# Designing a minibinder against an N-acetylglucosamine kinase

The chemical problem here is a mixed surface: arginines and aspartates sit beside a patch of alanine, proline and leucine, with glycine-containing loops at its edge. A binder has to cover the nonpolar part while accommodating charges of both signs. The target is a eukaryotic-type N-acetylglucosamine kinase from Alphaproteobacteria. All structures and binding outcomes here are computer predictions, not measurements.

Target sequence: MSAATDLYLGVDGGGTGCRCRLETAQGEVLGSGIAGPASLRLGLDASLAAVMQAARGAMSEAGLGEDQFSRVRAGICLAGIGRKGMQEELAGWASPFARTVFESDGLAACLGAHSGEDGGIIIIGTGSIGLARVAGREIRIGGYGFPVGDEGSGADLGLAAIRVSLRAHDGREPQTRFTTDVLARFQGDPFEVIAWMDKAHATDYATLAPLVLRHADLGDSHARAIMQNGAALIDAMVRTLFEREVPRVALIGGLSSAMEAWLAPDVRRRLSTVRGDAIAGALSLVRGHHAAG

Starting 77-residue binder: SRTASDFIEELARMIELMKRNGGDPDLIAELEDFLEFLRENGADDDEFYDMLYELFFFLGNGDFDRFREIYDRLRNR

Predicted structure:
């Protein structure tokens, strides 16, 4: 009688939800699970409760009870894991799984993009950050937060859009359809911008990014300059990863497709395509190197 | 610059990737509905493209609540 066959669980737990997938050693999907937010910023107990709710869902879909958790090798990737002392607290958790590996949501995305192989990503959405895993080492560039960091991100583009539109309002820059449309979000009134910014967060600034993208594609000189400057910052991040001997780099996030078109042609040609998601990355932590390529 | 065809190709690739990686079947069905909508209802007006740029920004960020909100408005305009 052979031992029970190991099962593999990948968990991607973030600020908006928690998702997981249960697979055989051969990569056959047995079930999936969903739960509420699992970011460690919500507290250890809340985060792990969401993980276990998602895991129970996946097991139930596979026709397996909780007594089968001892067959499961779990890669659990959670937002907020970089907080001081968090790995020690997680190591103290009485896991029901045969093996548990905790890592960051960023590493999951990175491993997923490159099918468990060494490589890096630039995440370009509301914020921006560069992450890589090479020979067991993690590399991180940028990601210091808006407004002092997150350069080339949606929040950064939105800030630049407001700034040039206020200059146009004052007559320091030409008014264009773009600058008019930006200020229209504020009733055409700079004092509405000032009132708004008292409570605005990076996500609020980032809502202007689609307007920048659209007007840049329509040929607006201000929007094109904003995209060119943002792309130069992302280009520098990509080059920095390659200079650190990261073997492959992919772009992910809501601005990745649009931003790629604005990067230097030599950088653009070196970019890799995204091969898998964060759950695939989480799974790779517990099944071995090369998921079948 | 990006056309409706560019957006359609991007969405199709995104759906394919999700299917290969065992993505949420309900979300995949929603995106297939959106893909069909784009193929059948391409408009050449500013409102359509304004909403399209927003939809893809939020979809790419995984903000599905904002995506659904905007898609509902686009479908019902």
């Amino acid at each position: 009688m052979s031992a029970a066959t190991d099962l593999y669980l990948g968990v991607d737990g973030g600020g908006t939800g928690c998702r997981c997938r249960l697979e055989t050693a051969q990569g056959e999907v047995l079930g999936s699970g969903i739960a509420g937010p699992a970011s460690l910023r919500l507290g250890l107990d809340a985060s792990l409760a969401a993980v276990m709710q998602a895991a129970r869902g996946a097991m139930s879909e596979a026709g397996l009870g909780e007594d089968q958790f001892s067959r499961v090798r779990a890669g659990i990737c959670l937002a907020g894991i970089g907080r001081k002392g968090m790995q020690e607290e997680l190591a103290g958790w009485a896991s029901p799984f045969a093996r548990t590996v905790f890592e960051s949501d960023g590493l999951a995305a990175c491993l997923g993009a490159h099918s468990g192989e060494d490589g890096g990503i630039i995440i370009i959405g509301t914020g921006s950050i560069g992450l890589a895993r090479v020979a067991g080492r993690e590399i991180r560039i940028g990601g210091y937060g808006f407004p002092v960091g997150d350069e080339g991100s949606g929040a950064d583009l939105g800030l630049a859009a407001i700034r040039v539109s206020l200059r146009a309002h004052d007559g320091r820059e030409p008014q264009t359809r773009f600058t008019t449309d930006v200020l229209a979000r504020f009733q055409g009134d700079p004092f509405e911008v000032i009132a708004w910014m008292d409570k605005a967060h990076a996500t609020d600034y980032a809502t202007l990014a689609p307007l920048v993208l659209r007007h840049a594609d329509l040929g607006d000189s201000h929007a094109r300059a904003i995209m060119q400057n943002g792309a130069a910052l992302i280009d520098a991040m990509v080059r920095t990863l390659f200079e650190r001997e990261v073997p492959r780099v992919a772009l992910i996030g809501g601005l990745s497709s649009a931003m790629e078109a604005w990067l230097a042609p030599d950088v653009r040609r070196r970019l890799s395509t995204v091969r898998g998601d964060a759950i695939a990355g989480a799974l790779s932590l517990v099944r071995g190197h090369h998921a079948a390529g | 610059s990006r056309t409706a065809s560019d957006f359609i190709e991007e969405l199709a690739r995104m759906i394919e990737l999700m299917k290969r990686n065992g993505g949420d079947p309900d979300l995949i069905a929603e995106l297939e509905d959106f893909l069909e909508f784009l193929r059948e209802n391409g408009a050449d007006d500013d409102e359509f493209y304004d909403m399209l740029y927003e939809l893809f920004f939020f979809l790419g960020n995984g903000d599905f609540d904002r995506f659904r909100e905007i898609y509902d408005r686009l479908r019902n305009r």

Each step mutates the baseline, meaning the best binder so far. Mutations come in groups, so individual explanations are inferences.

## Helix 3 and its surroundings

Step 1. If N21E+F57Y+R66H is engineered into the binder, the target is predicted to find it a looser partner. On binder helix 3, F57 rests against target A206, A209, P210, G254 and L255. Tyrosine loses G254 but hydrogen-bonds to the A206 backbone. Binder E21 gives up a backbone hydrogen bond to target R21 and puts negative charge near target D277, a possible cost. H66 loses a faint contact with target T207.

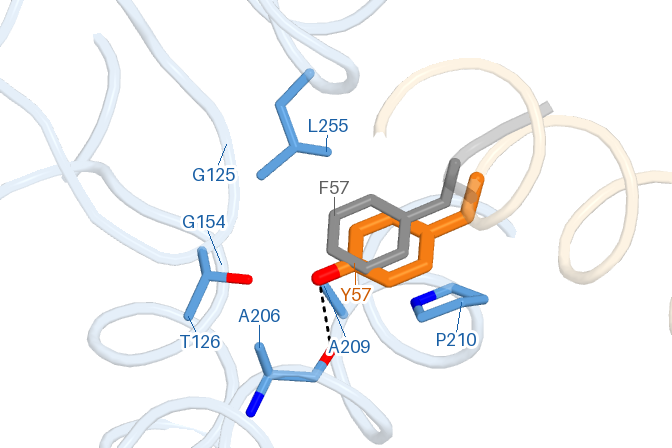
F57Y near target A206, A209, P210 and L255, with the old side chain gray, the new one orange and target residues blue. Here and below, any dashes link polar atoms that lie close in one sampled model; the text goes by what most predictions agree on, which may be fewer bonds.

Step 2. R2Q+D24Y+D46N appears detrimental to predicted binding. Binder loop residue Y24 gains contacts with target R19 and I279, while Q2 loosens its hold on target D217. On helix 3, D46 forms salt bridges with target R177 and R214, whereas neutral asparagine only hydrogen-bonds to R214. Losing that charge pairing may outweigh the tyrosine's gains.

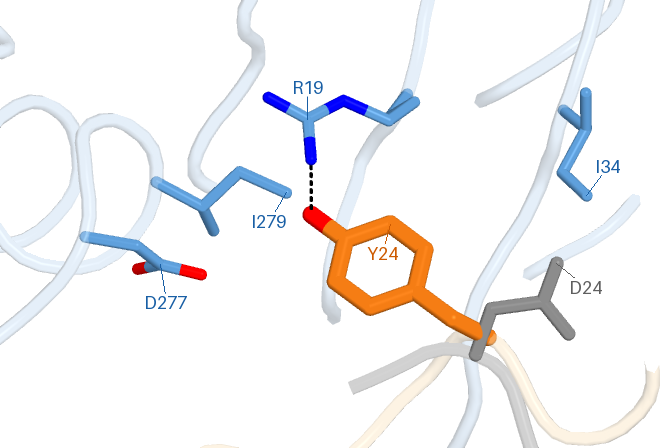
D24Y with target R19, I34, D277 and I279.

Step 3. The N21D+Y53Q+E54L variant is predicted to bind far less strongly than the baseline, and the model cannot place it reliably. Binder Y53 normally lies across target P210, L213, R214 and D217, hydrogen-bonding to the last, while E54 touches P210. Glutamine cannot supply that broad ring surface, which may matter more than the charge added at binder position 21.

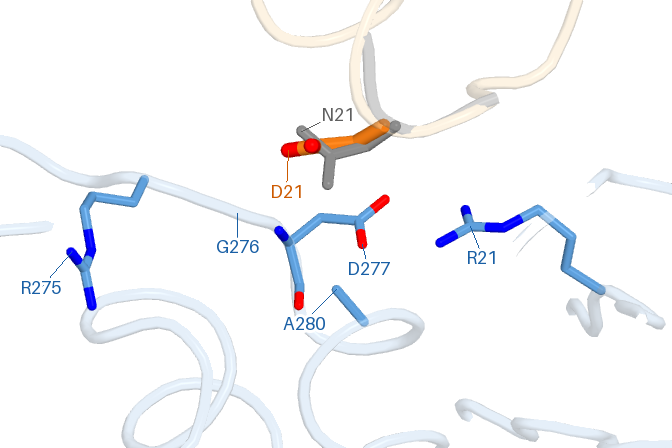
N21D laid onto the earlier design's pose, near target R21, R275 and D277.

## The nonpolar patch and neighboring arginines

Step 4. Probably, R2T+Y49L+F57M leaves the binder holding the target much less tightly in the model. Binder L49 still leans on target R214, and T2 makes a backbone hydrogen bond to target D217. But M57 keeps only P210 and L255 of the ring's partners, and binder G60 loses its backbone hydrogen bond to target G254. A flexible chain seems to cover this patch poorly.

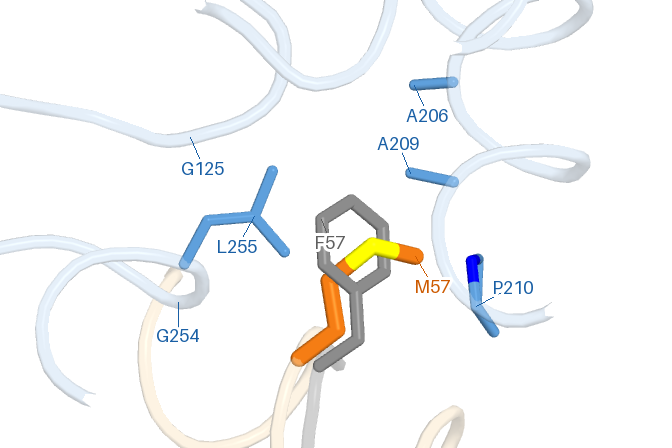
F57M with target A206, A209, P210, G254 and L255.

Step 5. The prediction for R2E+E10M+D46E is much weaker binding, with no dependable bound arrangement. Binder E10 only grazes target S257 to begin with. R2E places an acid where the binder meets target D217, and D46E preserves charge but lengthens the side chain serving two target arginines. Either repulsion or altered reach could be responsible.

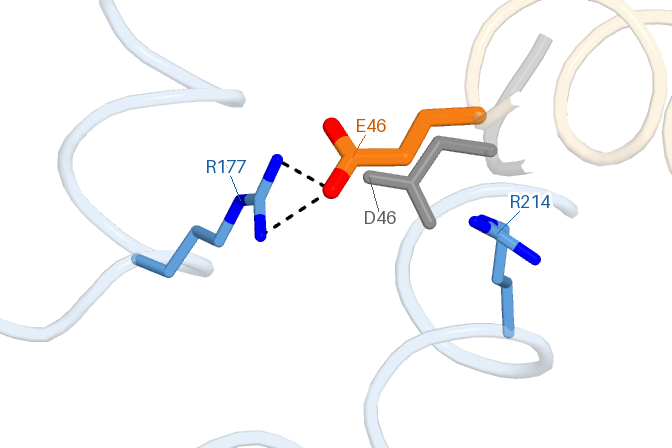
D46E with target R177 and R214.

Step 6. If Y49D+F57Y+R66S were made, binding is predicted to suffer. Binder D49 touches target R214 without forming a salt bridge, although binder D46 and D50 pack more against that arginine. Y57 hydrogen-bonds to target T126 but loses A206, A209 and G254, and S66 has no lasting contact. Reduced nonpolar coverage is a plausible cause.

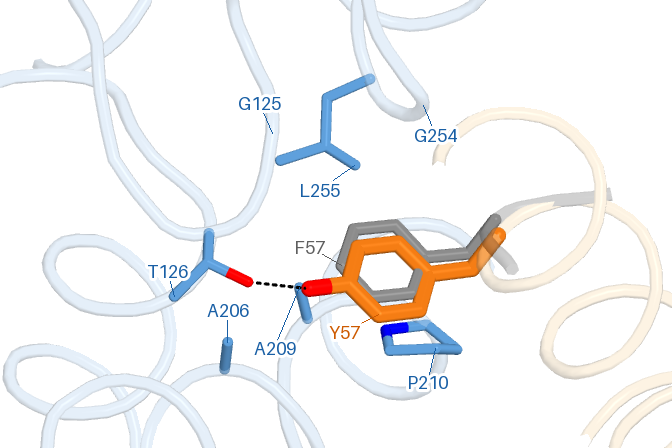
F57Y with target T126, A206, P210 and L255.

Step 7. With L17K+Y49M+G60A engineered in, the target is expected to find the binder a tighter partner, and this becomes the baseline. Binder K17 gives up leucine's contact with target R275, M49 stays against target R214, and A60 trades a backbone hydrogen bond for packing on target G254.

The whole binder shifts. Its F58 now meets target T207, N61 packs against target G254 instead of hydrogen-bonding to it, and R66 forms a salt bridge with target D204. Binder Y53 slips off target P210, and F57 off G254. The benefit may come from this reseating as a whole.

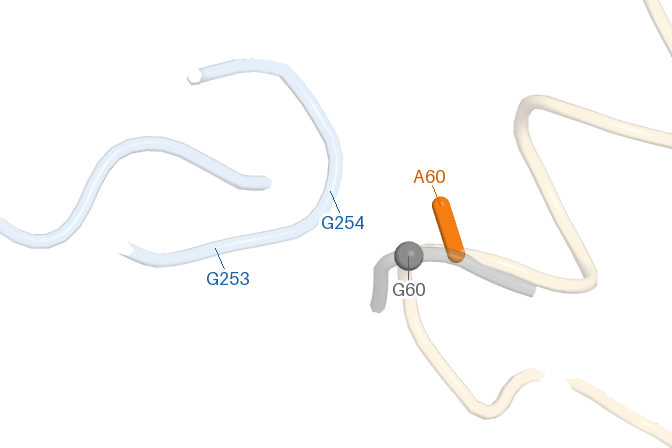
G60A with target G253 and G254.

## Helix 4 and the charged rim

Step 8. D45E+R66Y+D72E looks unfavorable for modelled binding. Binder positions 45 and 72 have no persistent target contact before or after, which points toward R66 on helix 4. That arginine pairs with target D204, hydrogen-bonds to the T203 backbone and rests on T207. Uncharged tyrosine merely brushes D204 and T207.

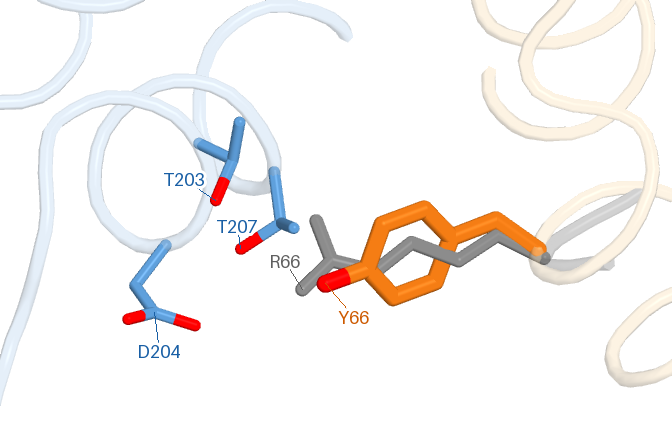
R66Y with target T203, D204 and T207.

Step 9. Assessed against the target, D45V+D50E+R66T is predicted to bind far less strongly than the baseline, with no trustworthy placement. Binder position 45 lies outside the interface, but threonine lacks the charge and reach of R66. D50E also lengthens a binder side chain that pairs with target R214, so two salt bridges are at risk together.

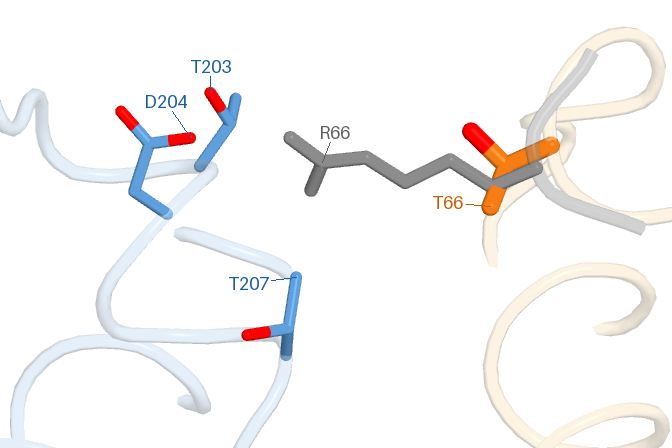
R66T laid onto the earlier design's pose, with target T203, D204 and T207.

Step 10. D24N+F57Y+F58I probably leaves binding weaker, going by the model. Binder N24 skims target I34 just as aspartate does, and Y57 loses target A206. I58 fails to replace the ring's contact with target T207. The binder's E54 loses its salt bridge to target R185, and R66 loses both its D204 bridge and its T207 packing. F58 may help hold this edge in position.

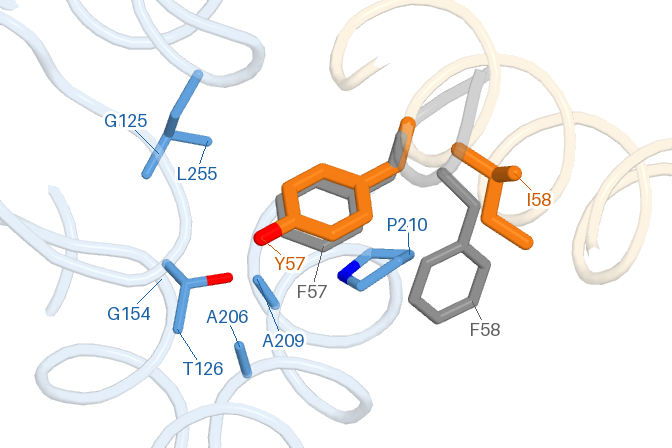
F57Y+F58I with target A206, A209, P210 and L255.

Step 11. The N21Q+Y53M+E54A variant has much weaker predicted binding and no convincing docked structure. Binder N21 is by now marginal to the interface. Methionine removes the Y53 ring and the hydroxyl available to target D217, while alanine removes the E54 charge facing target R185. As in step 3, the two change together, so their contributions cannot be separated.

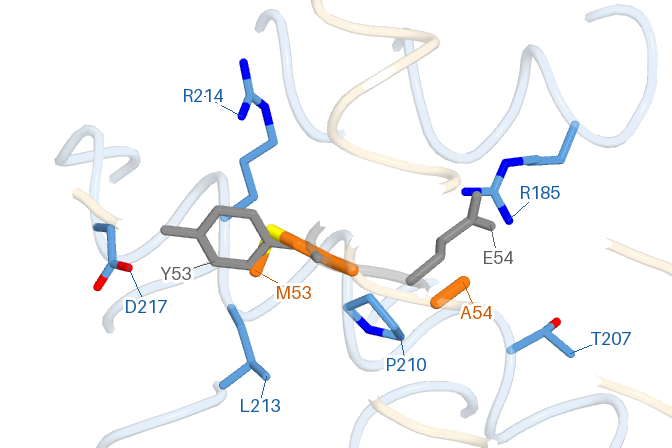
Y53M+E54A with target R185, P210, L213, R214 and D217.

Step 12. If D50E+E54M+R66Q were made, predicted binding would be badly compromised. Binder E50 touches target L211 instead of pairing with R214, M54 keeps target P210 but loses R185, and Q66 has no stable partner. Three salt bridges disappear, along with binder Y53's packing on target D217 and N61's on G254. Keeping the charge at position 50 does not keep its interaction.

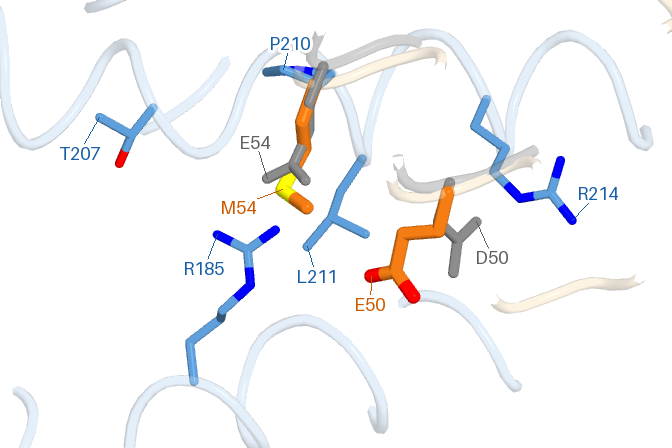
D50E+E54M with target R185, P210, L211 and R214.

## Where helix 3 meets the glycine loops

Step 13. If S1A+F57Y+F58Y is engineered in, the target is predicted to find an essentially unchanged partner, and the baseline stays. Binder A1 keeps the contact with target D217, and Y57 hydrogen-bonds to the target A206 backbone. Y58 only grazes target T207, which binder R66 also stops packing against. Small gains and losses may cancel.

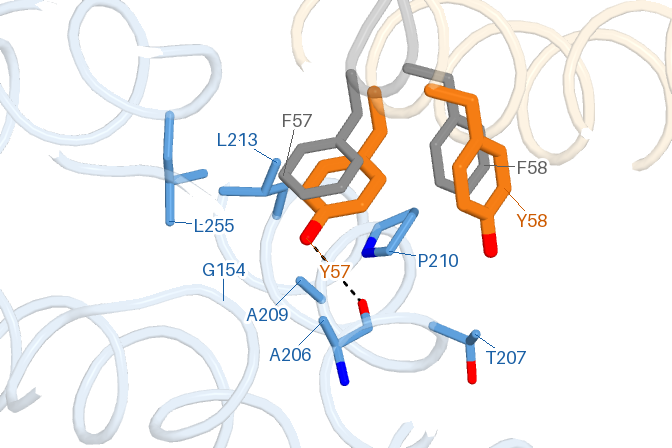
F57Y+F58Y with target A206, T207, A209 and P210.

Step 14. A4V+N21E+F57Y appears beneficial to predicted binding and is carried forward. The contacts do not explain why. Binder V4 has no regular target contact, E21 sits near the like-charged target D277, and Y57 keeps only target A209 and P210. Two of these mutations also appear in step 1, so the different baseline or the third mutation presumably matters.

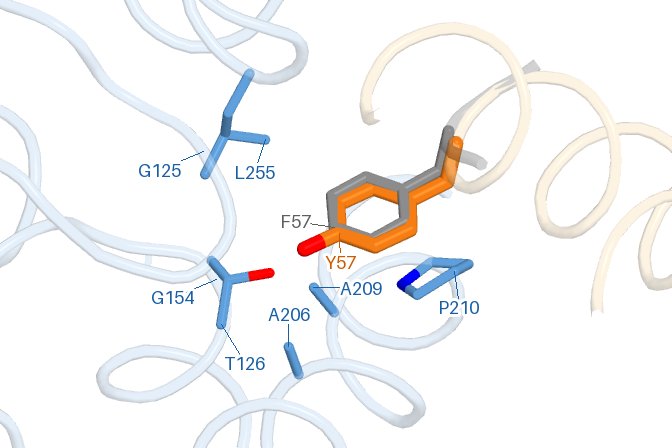
F57Y with target A206, A209, P210 and L255.

Step 15. The A12E+D50T+N61M variant is predicted to bind more strongly than the baseline, and replaces it. Binder position 12 remains out of contact. D50 pairs with target R214 but also lies near target D181, and threonine hydrogen-bonds to R214 without that repulsion, although binder D46 now approaches D181. M61 extends asparagine's G254 contact to target G125 and T126. Binder Y57 also regains target L255 and hydrogen-bonds to the A206 backbone. Broader packing and less charge conflict at position 50 could both contribute.

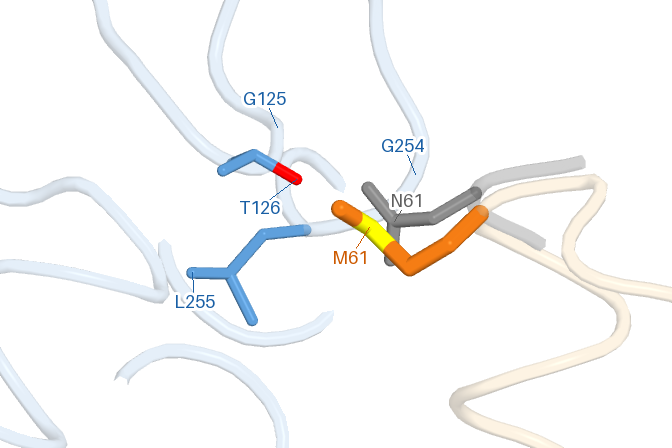
N61M with target G125, T126, G254 and L255.

## What this target wants

The best design combines steps 7, 14 and 15. Its interface is confidently modelled, and its predicted binding is far better than the starting binder's.

Final sequence: SRTVSDFIEELERMIEKMKREGGDPDLIAELEDFLEFLRENGADDDEFMTMLYELFYFLAMGDFDRFREIYDRLRNR

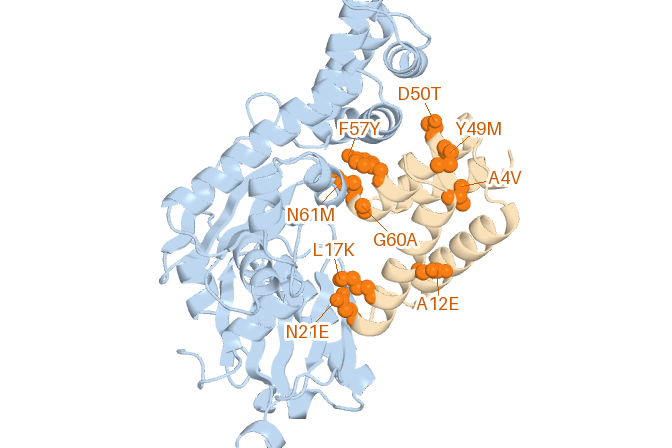
The final complex, with the target pale blue, the binder pale orange and side chains that differ from the start as orange spheres.

The predictions favor an interface carried by binder helix 3, with Y53 along target L213, R214 and D217, tyrosine or phenylalanine at 57 over target A209 and P210, and F58 against target T207. Beside the target's glycine loops, they favor a small nonpolar A60 and a longer, flexible M61.

Around that core, they favor binder D46 facing target R177 and R214, E54 facing target R185, and R66 facing target D204. Target R214 also accommodates binder M49 and a short, polar T50.

They argue against replacing the rings at binder positions 53, 57 and 58 with nonaromatic side chains, lengthening 46 or 50 to glutamate, or removing the charges at 46, 54 and 66. Each preference comes from grouped mutations, so none is established in isolation.